The target was a Saccharomycetales protein annotated as a ribosomal protein/NADH dehydrogenase domain-containing protein.

Target sequence, possibly a single domain: MSKFVIPTALKELRFHLSQTGEASIPVRNFLTKNYPSLKTQSNYKLPILIRESYGIPPTLTARFERGEEVKTSLEGLDEAGVEKALNELLKR

Starting nanobody (VHH), numbered sequentially along the chain: QVQLVESGGGLVQAGGSLRLSCGASGTGFRILEMGWYRQASGKQRELVASIFIDGSTDYADSVKGRFTISRDNAKNTVYLQMNSLKPEDTAVYYCKAEAGRDSGDYDYWGQGTQVTVSS

Here is the predicted structure of the unmutated complex.
């Protein structure tokens, strides 16, 4: 059963995480569990970038066709909240 | 690890053309996307064009119809043909590659090449 519906207009996902911050732990756990599903459901074409920086709050950016980007904060979300935020971005 | 080498930048008159190239080298990776971004002085870096592993392309509206991205699969090299150049195309152009490795995808950037379009 498909957990994610990947629109054709979506070209890239970027997860920006802090290297050590507690706020990024639920996002890291989400990625560990769901990265394979995201790759499978995008036919292994969608880049799912993981970028780590010191001292940043976790964020998710979606790049759509023509370079248009939508960004949302993942700060304060648990794993289910991260999944929900991603799915809201995917509904563009 | 992926190493990117850009070439082809320079000074050109408005209406002119340039061709940028970017070669990717390294082993143990699968390139998912290569592309070009640009950053004009005082502005944020923006997508110009990208080409995906399946050959599909994506362009910023500001360059569509004037720029063409292409790929040589045998050389892991992408090209950006820039026609009908305008002064607003003046920027540092960066090559970017997005490649999968064991546990996630990562991006890699070249050092950039300056394109200057005089009026």

Every structure and binding outcome described here was predicted by computation, and none was measured.

## Round 1: D54

The first mutation was D to L at position 54, in the binder's CDR2 loop, and it underperformed the starting sequence in silico. D54 had rested against target K45 and formed a salt bridge with it. Leucine is similar in size but cannot pair with a positive charge, which may explain why the variant had no reliable predicted pose.

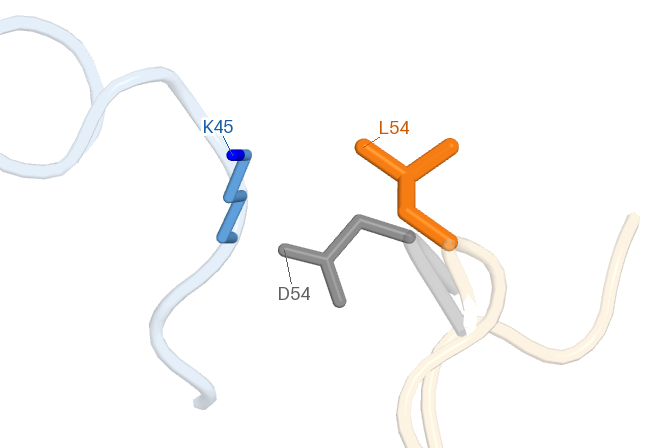
D to L at position 54, overlaid on the earlier pose near target K45, with the old side chain gray, the new one orange and target residues blue. The close-ups each come from a single predicted structure, whose polar contacts are dashed; only those that persist from model to model count as bonds in the text.

## Round 2: R30

With R to M at position 30, in CDR1, the nanobody was expected to be a weaker binder. R30 had only grazed target Y44, yet the methionine variant could not be placed with confidence. So slight a contact did not explain the result.

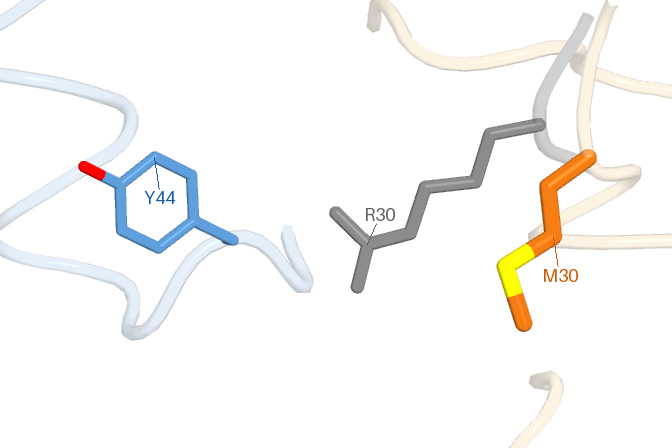
R to M at position 30, overlaid on the earlier pose near target Y44.

## Round 3: L32

Changing L to M at position 32, also in CDR1, underperformed in silico, so the starting design remained the parent sequence. L32 had packed against target P47, whereas the variant's pose was uncertain. Both side chains are hydrophobic, but branched leucine may have fitted the proline ring better than the more flexible methionine.

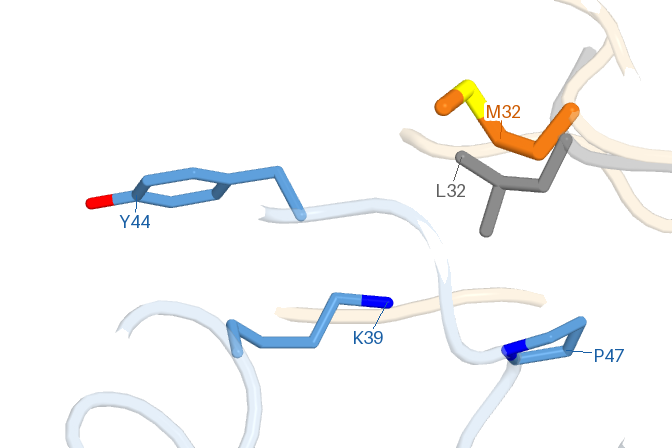
L to M at position 32, overlaid on the earlier pose near target K39, Y44 and P47.

## Round 4: S103

The mutation S to Y at position 103, in CDR3, outperformed the parent sequence in silico and was carried forward. Serine had only brushed target I50, while the larger tyrosine also reached lightly to L31, T32 and Y35 on a target helix.

The binder shifted as well. Its F52 and S56 gained packing and a hydrogen bond, respectively, with target K45, and its E98 formed a salt bridge with target K39. Binder E33 and Y37 lost their bonds to target R63, but E33 also escaped the like charge of target E12. The benefit may have come from this rearrangement as much as from tyrosine's own contacts.

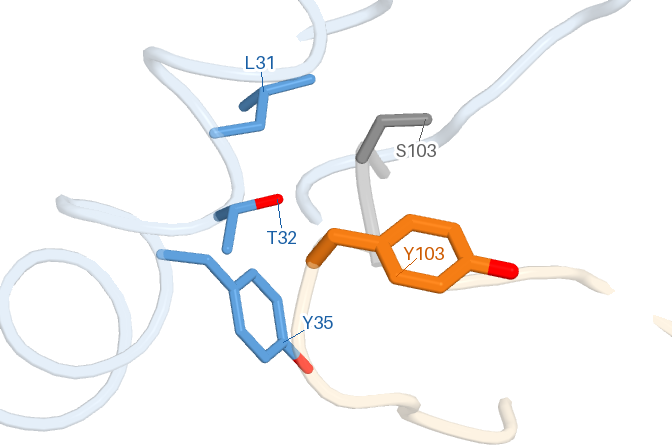
S to Y at position 103 near target L31, T32 and Y35, with the old binder overlaid on the new pose.

## Round 5: E98

Next came E to L at position 98, in CDR3, which was expected to give a far stronger binder. Glutamate had formed a salt bridge with target K39 and lain against target P47, and leucine kept only the proline contact. Burying a charge costs favorable interactions with water, and a salt bridge does not always repay that cost, so a nonpolar side chain probably suited this spot better. The parent sequence now carried both Y103 and L98.

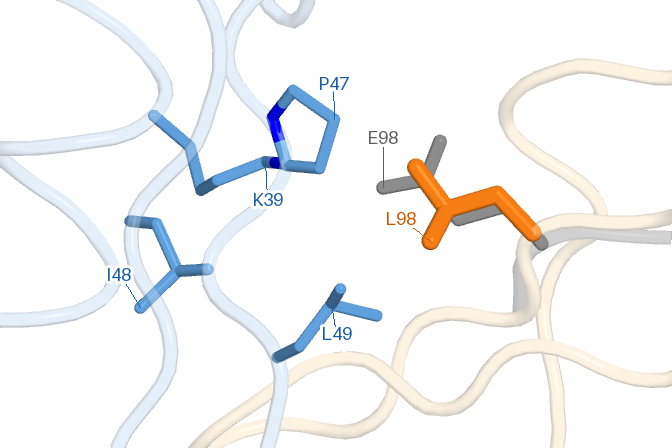
E to L at position 98, with target K39, P47, I48 and L49.

## Round 6: R101

A variant with R to Y at position 101, in CDR3, underperformed the new parent sequence in silico. The backbone of R101 had hydrogen-bonded to target Y35, but tyrosine made no lasting contact. The binder moved, gaining contacts with target Y44, P47 and R63 while losing those of its F52 and S56 with target K45 and the hydrogen bond from its D105 to target Y35. Even a residue that binds through its backbone may depend on its side chain to shape the loop.

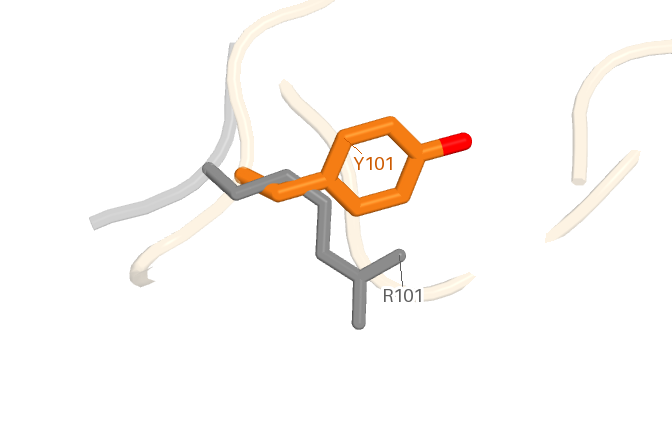
R to Y at position 101, with the old binder overlaid on the new pose.

## Round 7: G28

After G to N at position 28, in CDR1, the design was expected to be a much weaker binder. Neither residue held a steady contact with the target. The pose nevertheless changed, adding contacts with target P47, R63 and R66 but separating binder F52 and S56 from target K45 and breaking the bond from binder R101 to target Y35. Glycine may have allowed a loop shape that asparagine disfavored, an indirect effect that the contacts could not confirm.

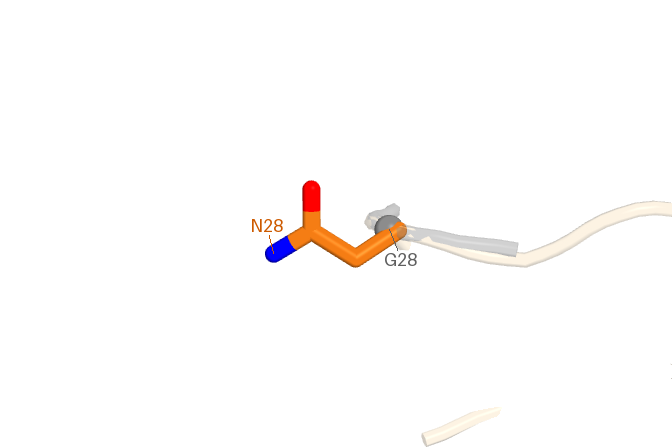
G to N at position 28, with the old binder overlaid on the new pose.

## Round 8: R30

The CDR1 mutation R to N at position 30 performed about as well as the parent sequence in silico and was not kept. Arginine's faint contact with target Y44 disappeared, and asparagine found no stable replacement. Neither that contact nor the positive charge seemed necessary in this design.

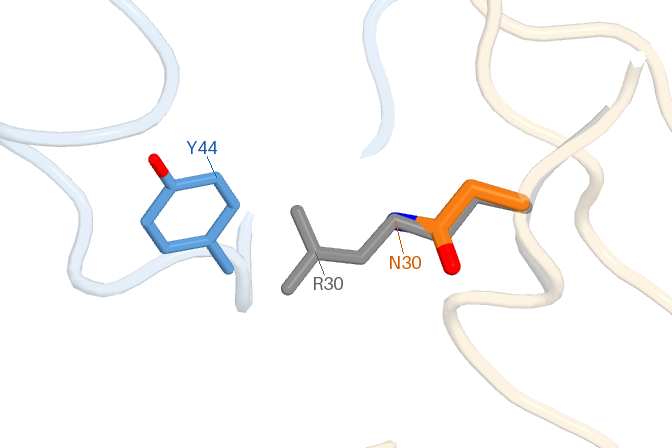
R to N at position 30, with target Y44.

## Round 9: Y106

Changing Y to F at position 106, in CDR3, left expected binding about the same, and the parent sequence stayed as it was. Both rings packed against target I50. Since phenylalanine is tyrosine without the hydroxyl, the ring appeared to be the useful part.

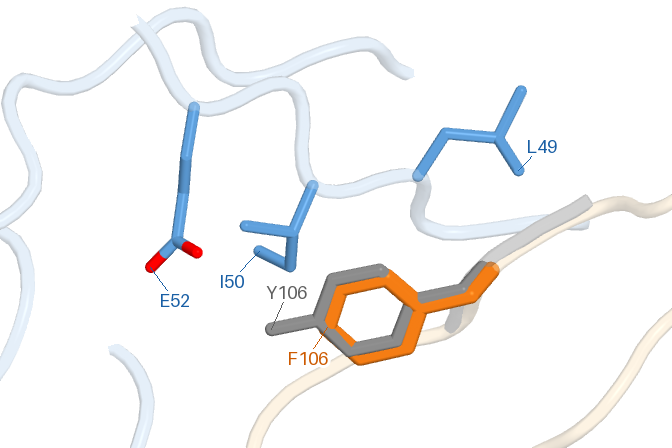
Y to F at position 106, with target L49, I50 and E52.

## Round 10: D105

The mutation D to L at position 105, in CDR3, underperformed by a wide margin in silico. D105 had made a hydrogen bond to target Y35 and a salt bridge with target K39, while nestling against target Y35, I48 and L49. Its backbone also paired with that of target I48 and I50, much as neighboring strands do in a sheet. Leucine gave no dependable pose, plausibly because losing the carboxylate undermined this whole network.

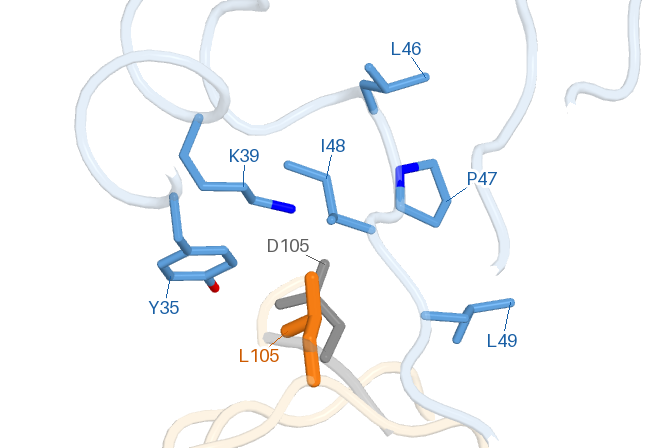
D to L at position 105, overlaid on the earlier pose near target Y35, K39, I48 and L49.

## Round 11: F52

With F to G at position 52, in CDR2, a far weaker binder was expected. The phenyl ring had lain against target K45, whose long hydrocarbon stem offers a packing surface despite its charged tip. Glycine made no steady contact, and the hydrogen bonds from binder S56 to target K45 and binder R101 to target Y35 also vanished. The ring may therefore have steadied the wider interface.

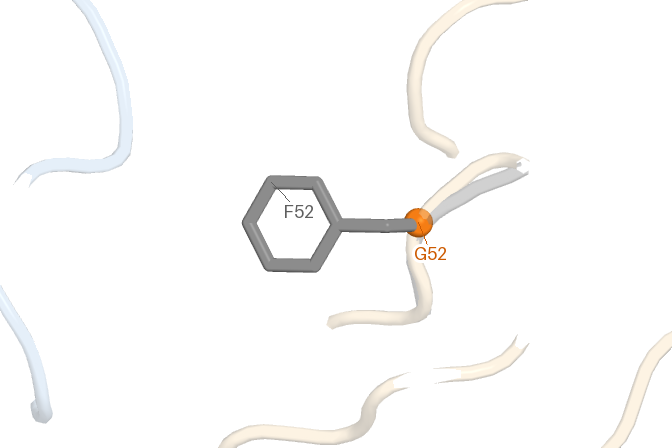
F to G at position 52, with the old binder overlaid on the new pose.

## Round 12: D107

The design carrying D to G at position 107, in CDR3, underperformed in silico. Aspartate had packed against target L49 and formed a salt bridge with target R51, whereas glycine only skimmed L49. The lost charge pair and packing probably both mattered, though this mutation could not separate them.

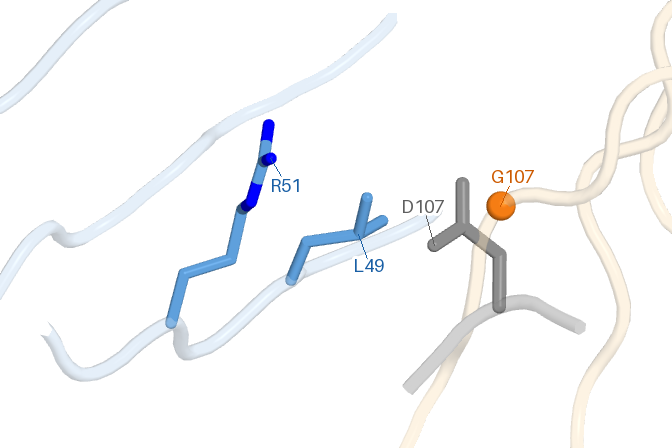
D to G at position 107, with target L49 and R51.

## Round 13: R30

Mutating R to F at position 30, in CDR1, gave what was expected to be a much weaker binder. A glancing contact with target Y44 became one with target Y35. Binder Y103 gained contacts with target R28 and L31, but binder S56 and R101 lost their hydrogen bonds, and binder D105 no longer packed against target L49. Taken with methionine and asparagine, this suggested that the position preferred polar side chains, although methionine had been tried in an earlier parent sequence.

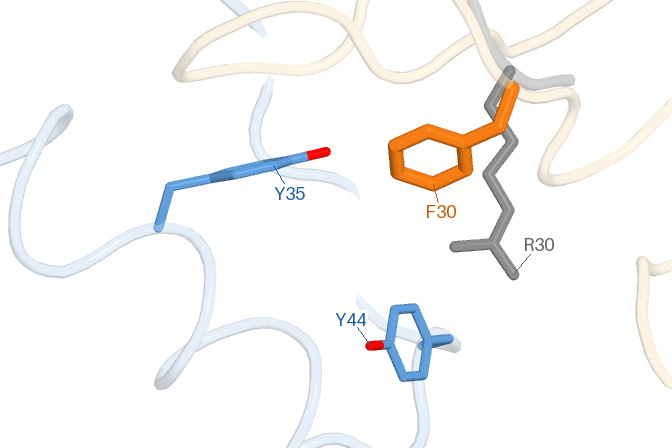
R to F at position 30, with target Y35 and Y44.

## Round 14: Y106

In CDR3, Y to D at position 106 underperformed the parent sequence in silico. Aspartate gained a salt bridge with target R51, but the ring's packing against target I50 was lost, as was that of binder D105 against target L49. Given that phenylalanine had been tolerated, covering the hydrophobic strand seemed worth more here than another charge pair.

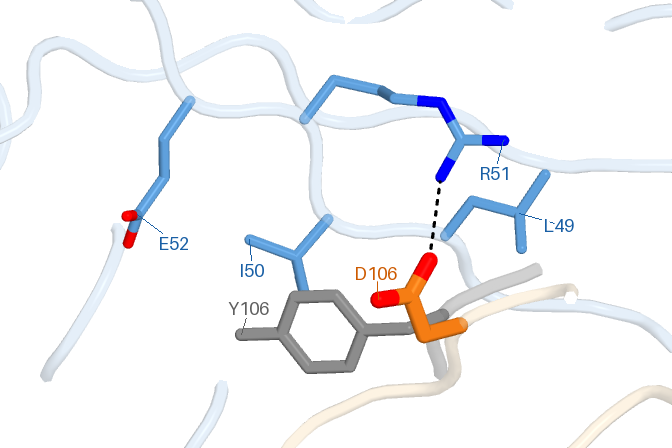
Y to D at position 106, with target L49, I50, R51 and E52.

## Round 15: F52

The CDR2 mutation F to T at position 52 underperformed heavily in silico. Where phenylalanine had leaned on target K45, the threonine variant yielded no trustworthy pose. As with glycine, the likely reason was that a small residue could not replace the ring's broad surface.

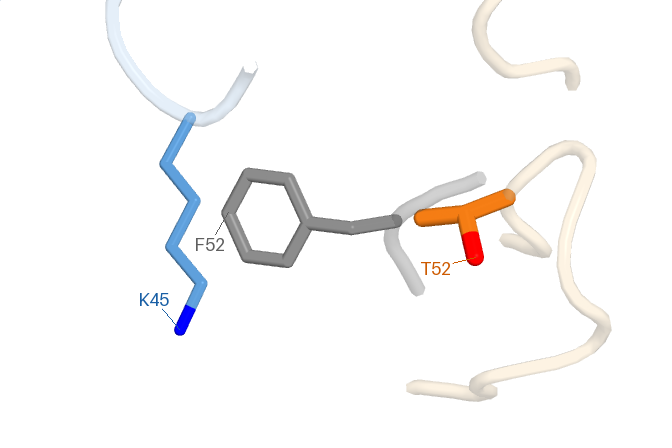
F to T at position 52, with target K45.

## Round 16: L98

A nanobody with L to K at position 98, in CDR3, was expected to be a far weaker binder. Leucine had sat against target P47, and with lysine the complex could not be modelled confidently. Both charged residues seen here fared much worse than leucine, supporting a preference for a nonpolar group. Lysine may also have been repelled by target K39.

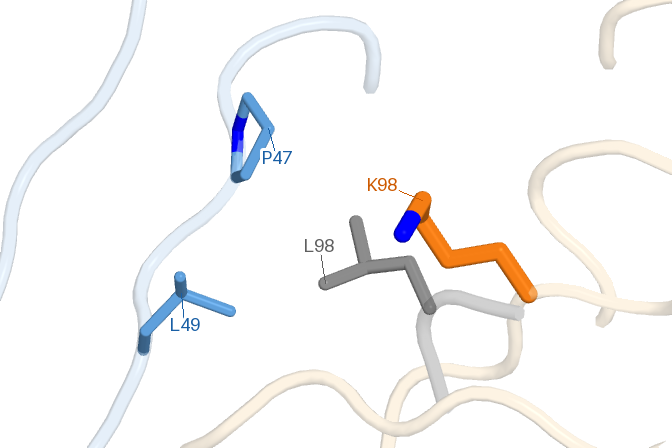
L to K at position 98, with target P47 and L49.

## Round 17: L32

The mutation L to Q at position 32, in CDR1, roughly matched the parent sequence in silico and was not adopted. By this stage L32 made only light contact with target Y35, K39 and Y44. Glutamine hydrogen-bonded to the first two and packed against the third. Binder Y103 also gained packing with target L31, while binder R101 lost its bond to target Y35. The gains may simply have offset that loss and the cost of taking a polar group out of water.

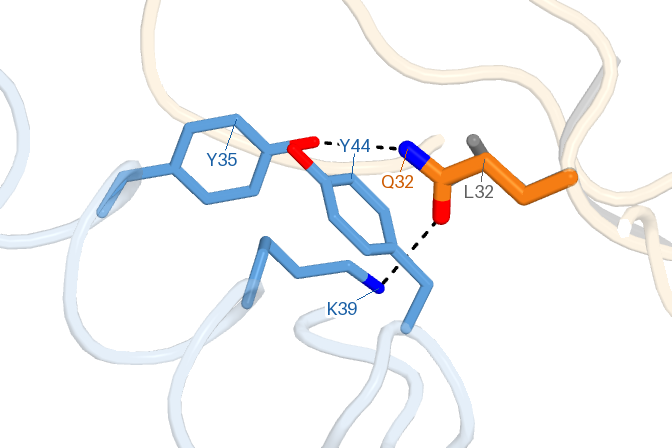
L to Q at position 32, with target Y35, K39 and Y44.

## Round 18: D105

Changing D to F at position 105, in CDR3, greatly underperformed in silico. Aspartate had linked target Y35 and K39 with the strand from I48 to I50, but the variant had no convincing pose. Phenylalanine, like leucine, offered hydrophobic bulk where a compact, negatively charged hydrogen-bond acceptor appeared to be needed.

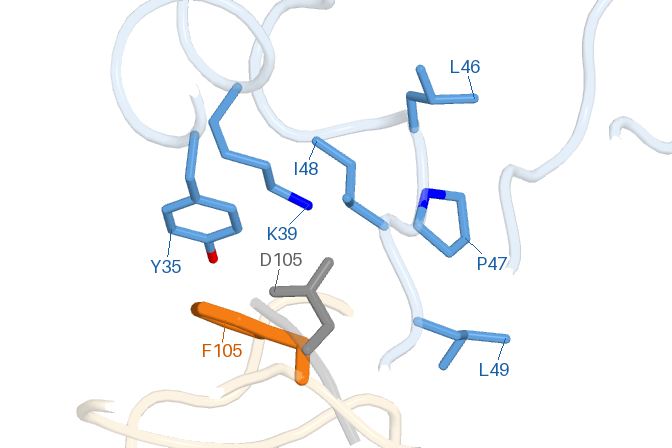
D to F at position 105, overlaid on the earlier pose near target Y35, K39, I48 and L49.

## What the predictions favored

The best design combined S to Y at position 103 with E to L at position 98. It far outperformed the starting nanobody in silico, and its interface was predicted with moderate confidence.

Final sequence: QVQLVESGGGLVQAGGSLRLSCGASGTGFRILEMGWYRQASGKQRELVASIFIDGSTDYADSVKGRFTISRDNAKNTVYLQMNSLKPEDTAVYYCKALAGRDYGDYDYWGQGTQVTVSS

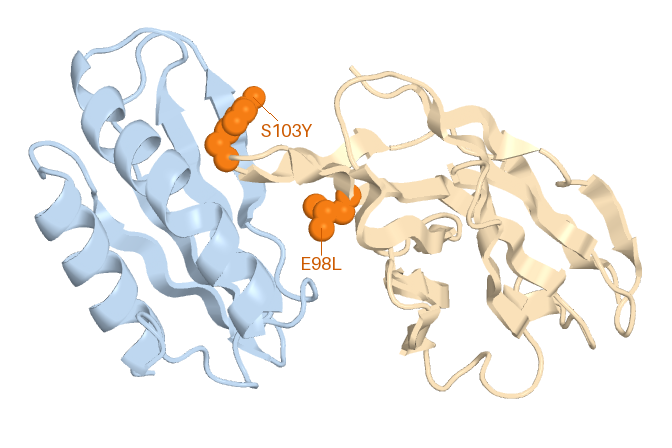
The whole final complex, with the target pale blue, the binder pale orange and the side chains that differ from the start as orange spheres.

The predictions favored a CDR3 lying along the target strand from I48 to R51, with charge and hydrophobic surface each in its place. Binder D105 was central, joining backbone pairing to side-chain bonds with target Y35 and K39, while binder D107 complemented target R51. Position 98 did best with nonpolar leucine against target P47, and position 106 with an aromatic ring, Y or F, against target I50. Tyrosine was preferred to serine at position 103, beside the target helix. In CDR2, the favored arrangement held target K45 with the ring of F52 and a hydrogen bond from S56.

The predictions argued against hydrophobic replacements for binder D105, R30 or D54, the last tested only in the starting design. They also disfavored charge at position 98, small residues at 52, aspartate at 106 and glycine at 107. Position 32 accepted glutamine in the later parent sequence but not methionine in the first. Binder G28 and R101 were better retained, since the one replacement tried at each moved the binder and cost it contacts with target K45 and Y35.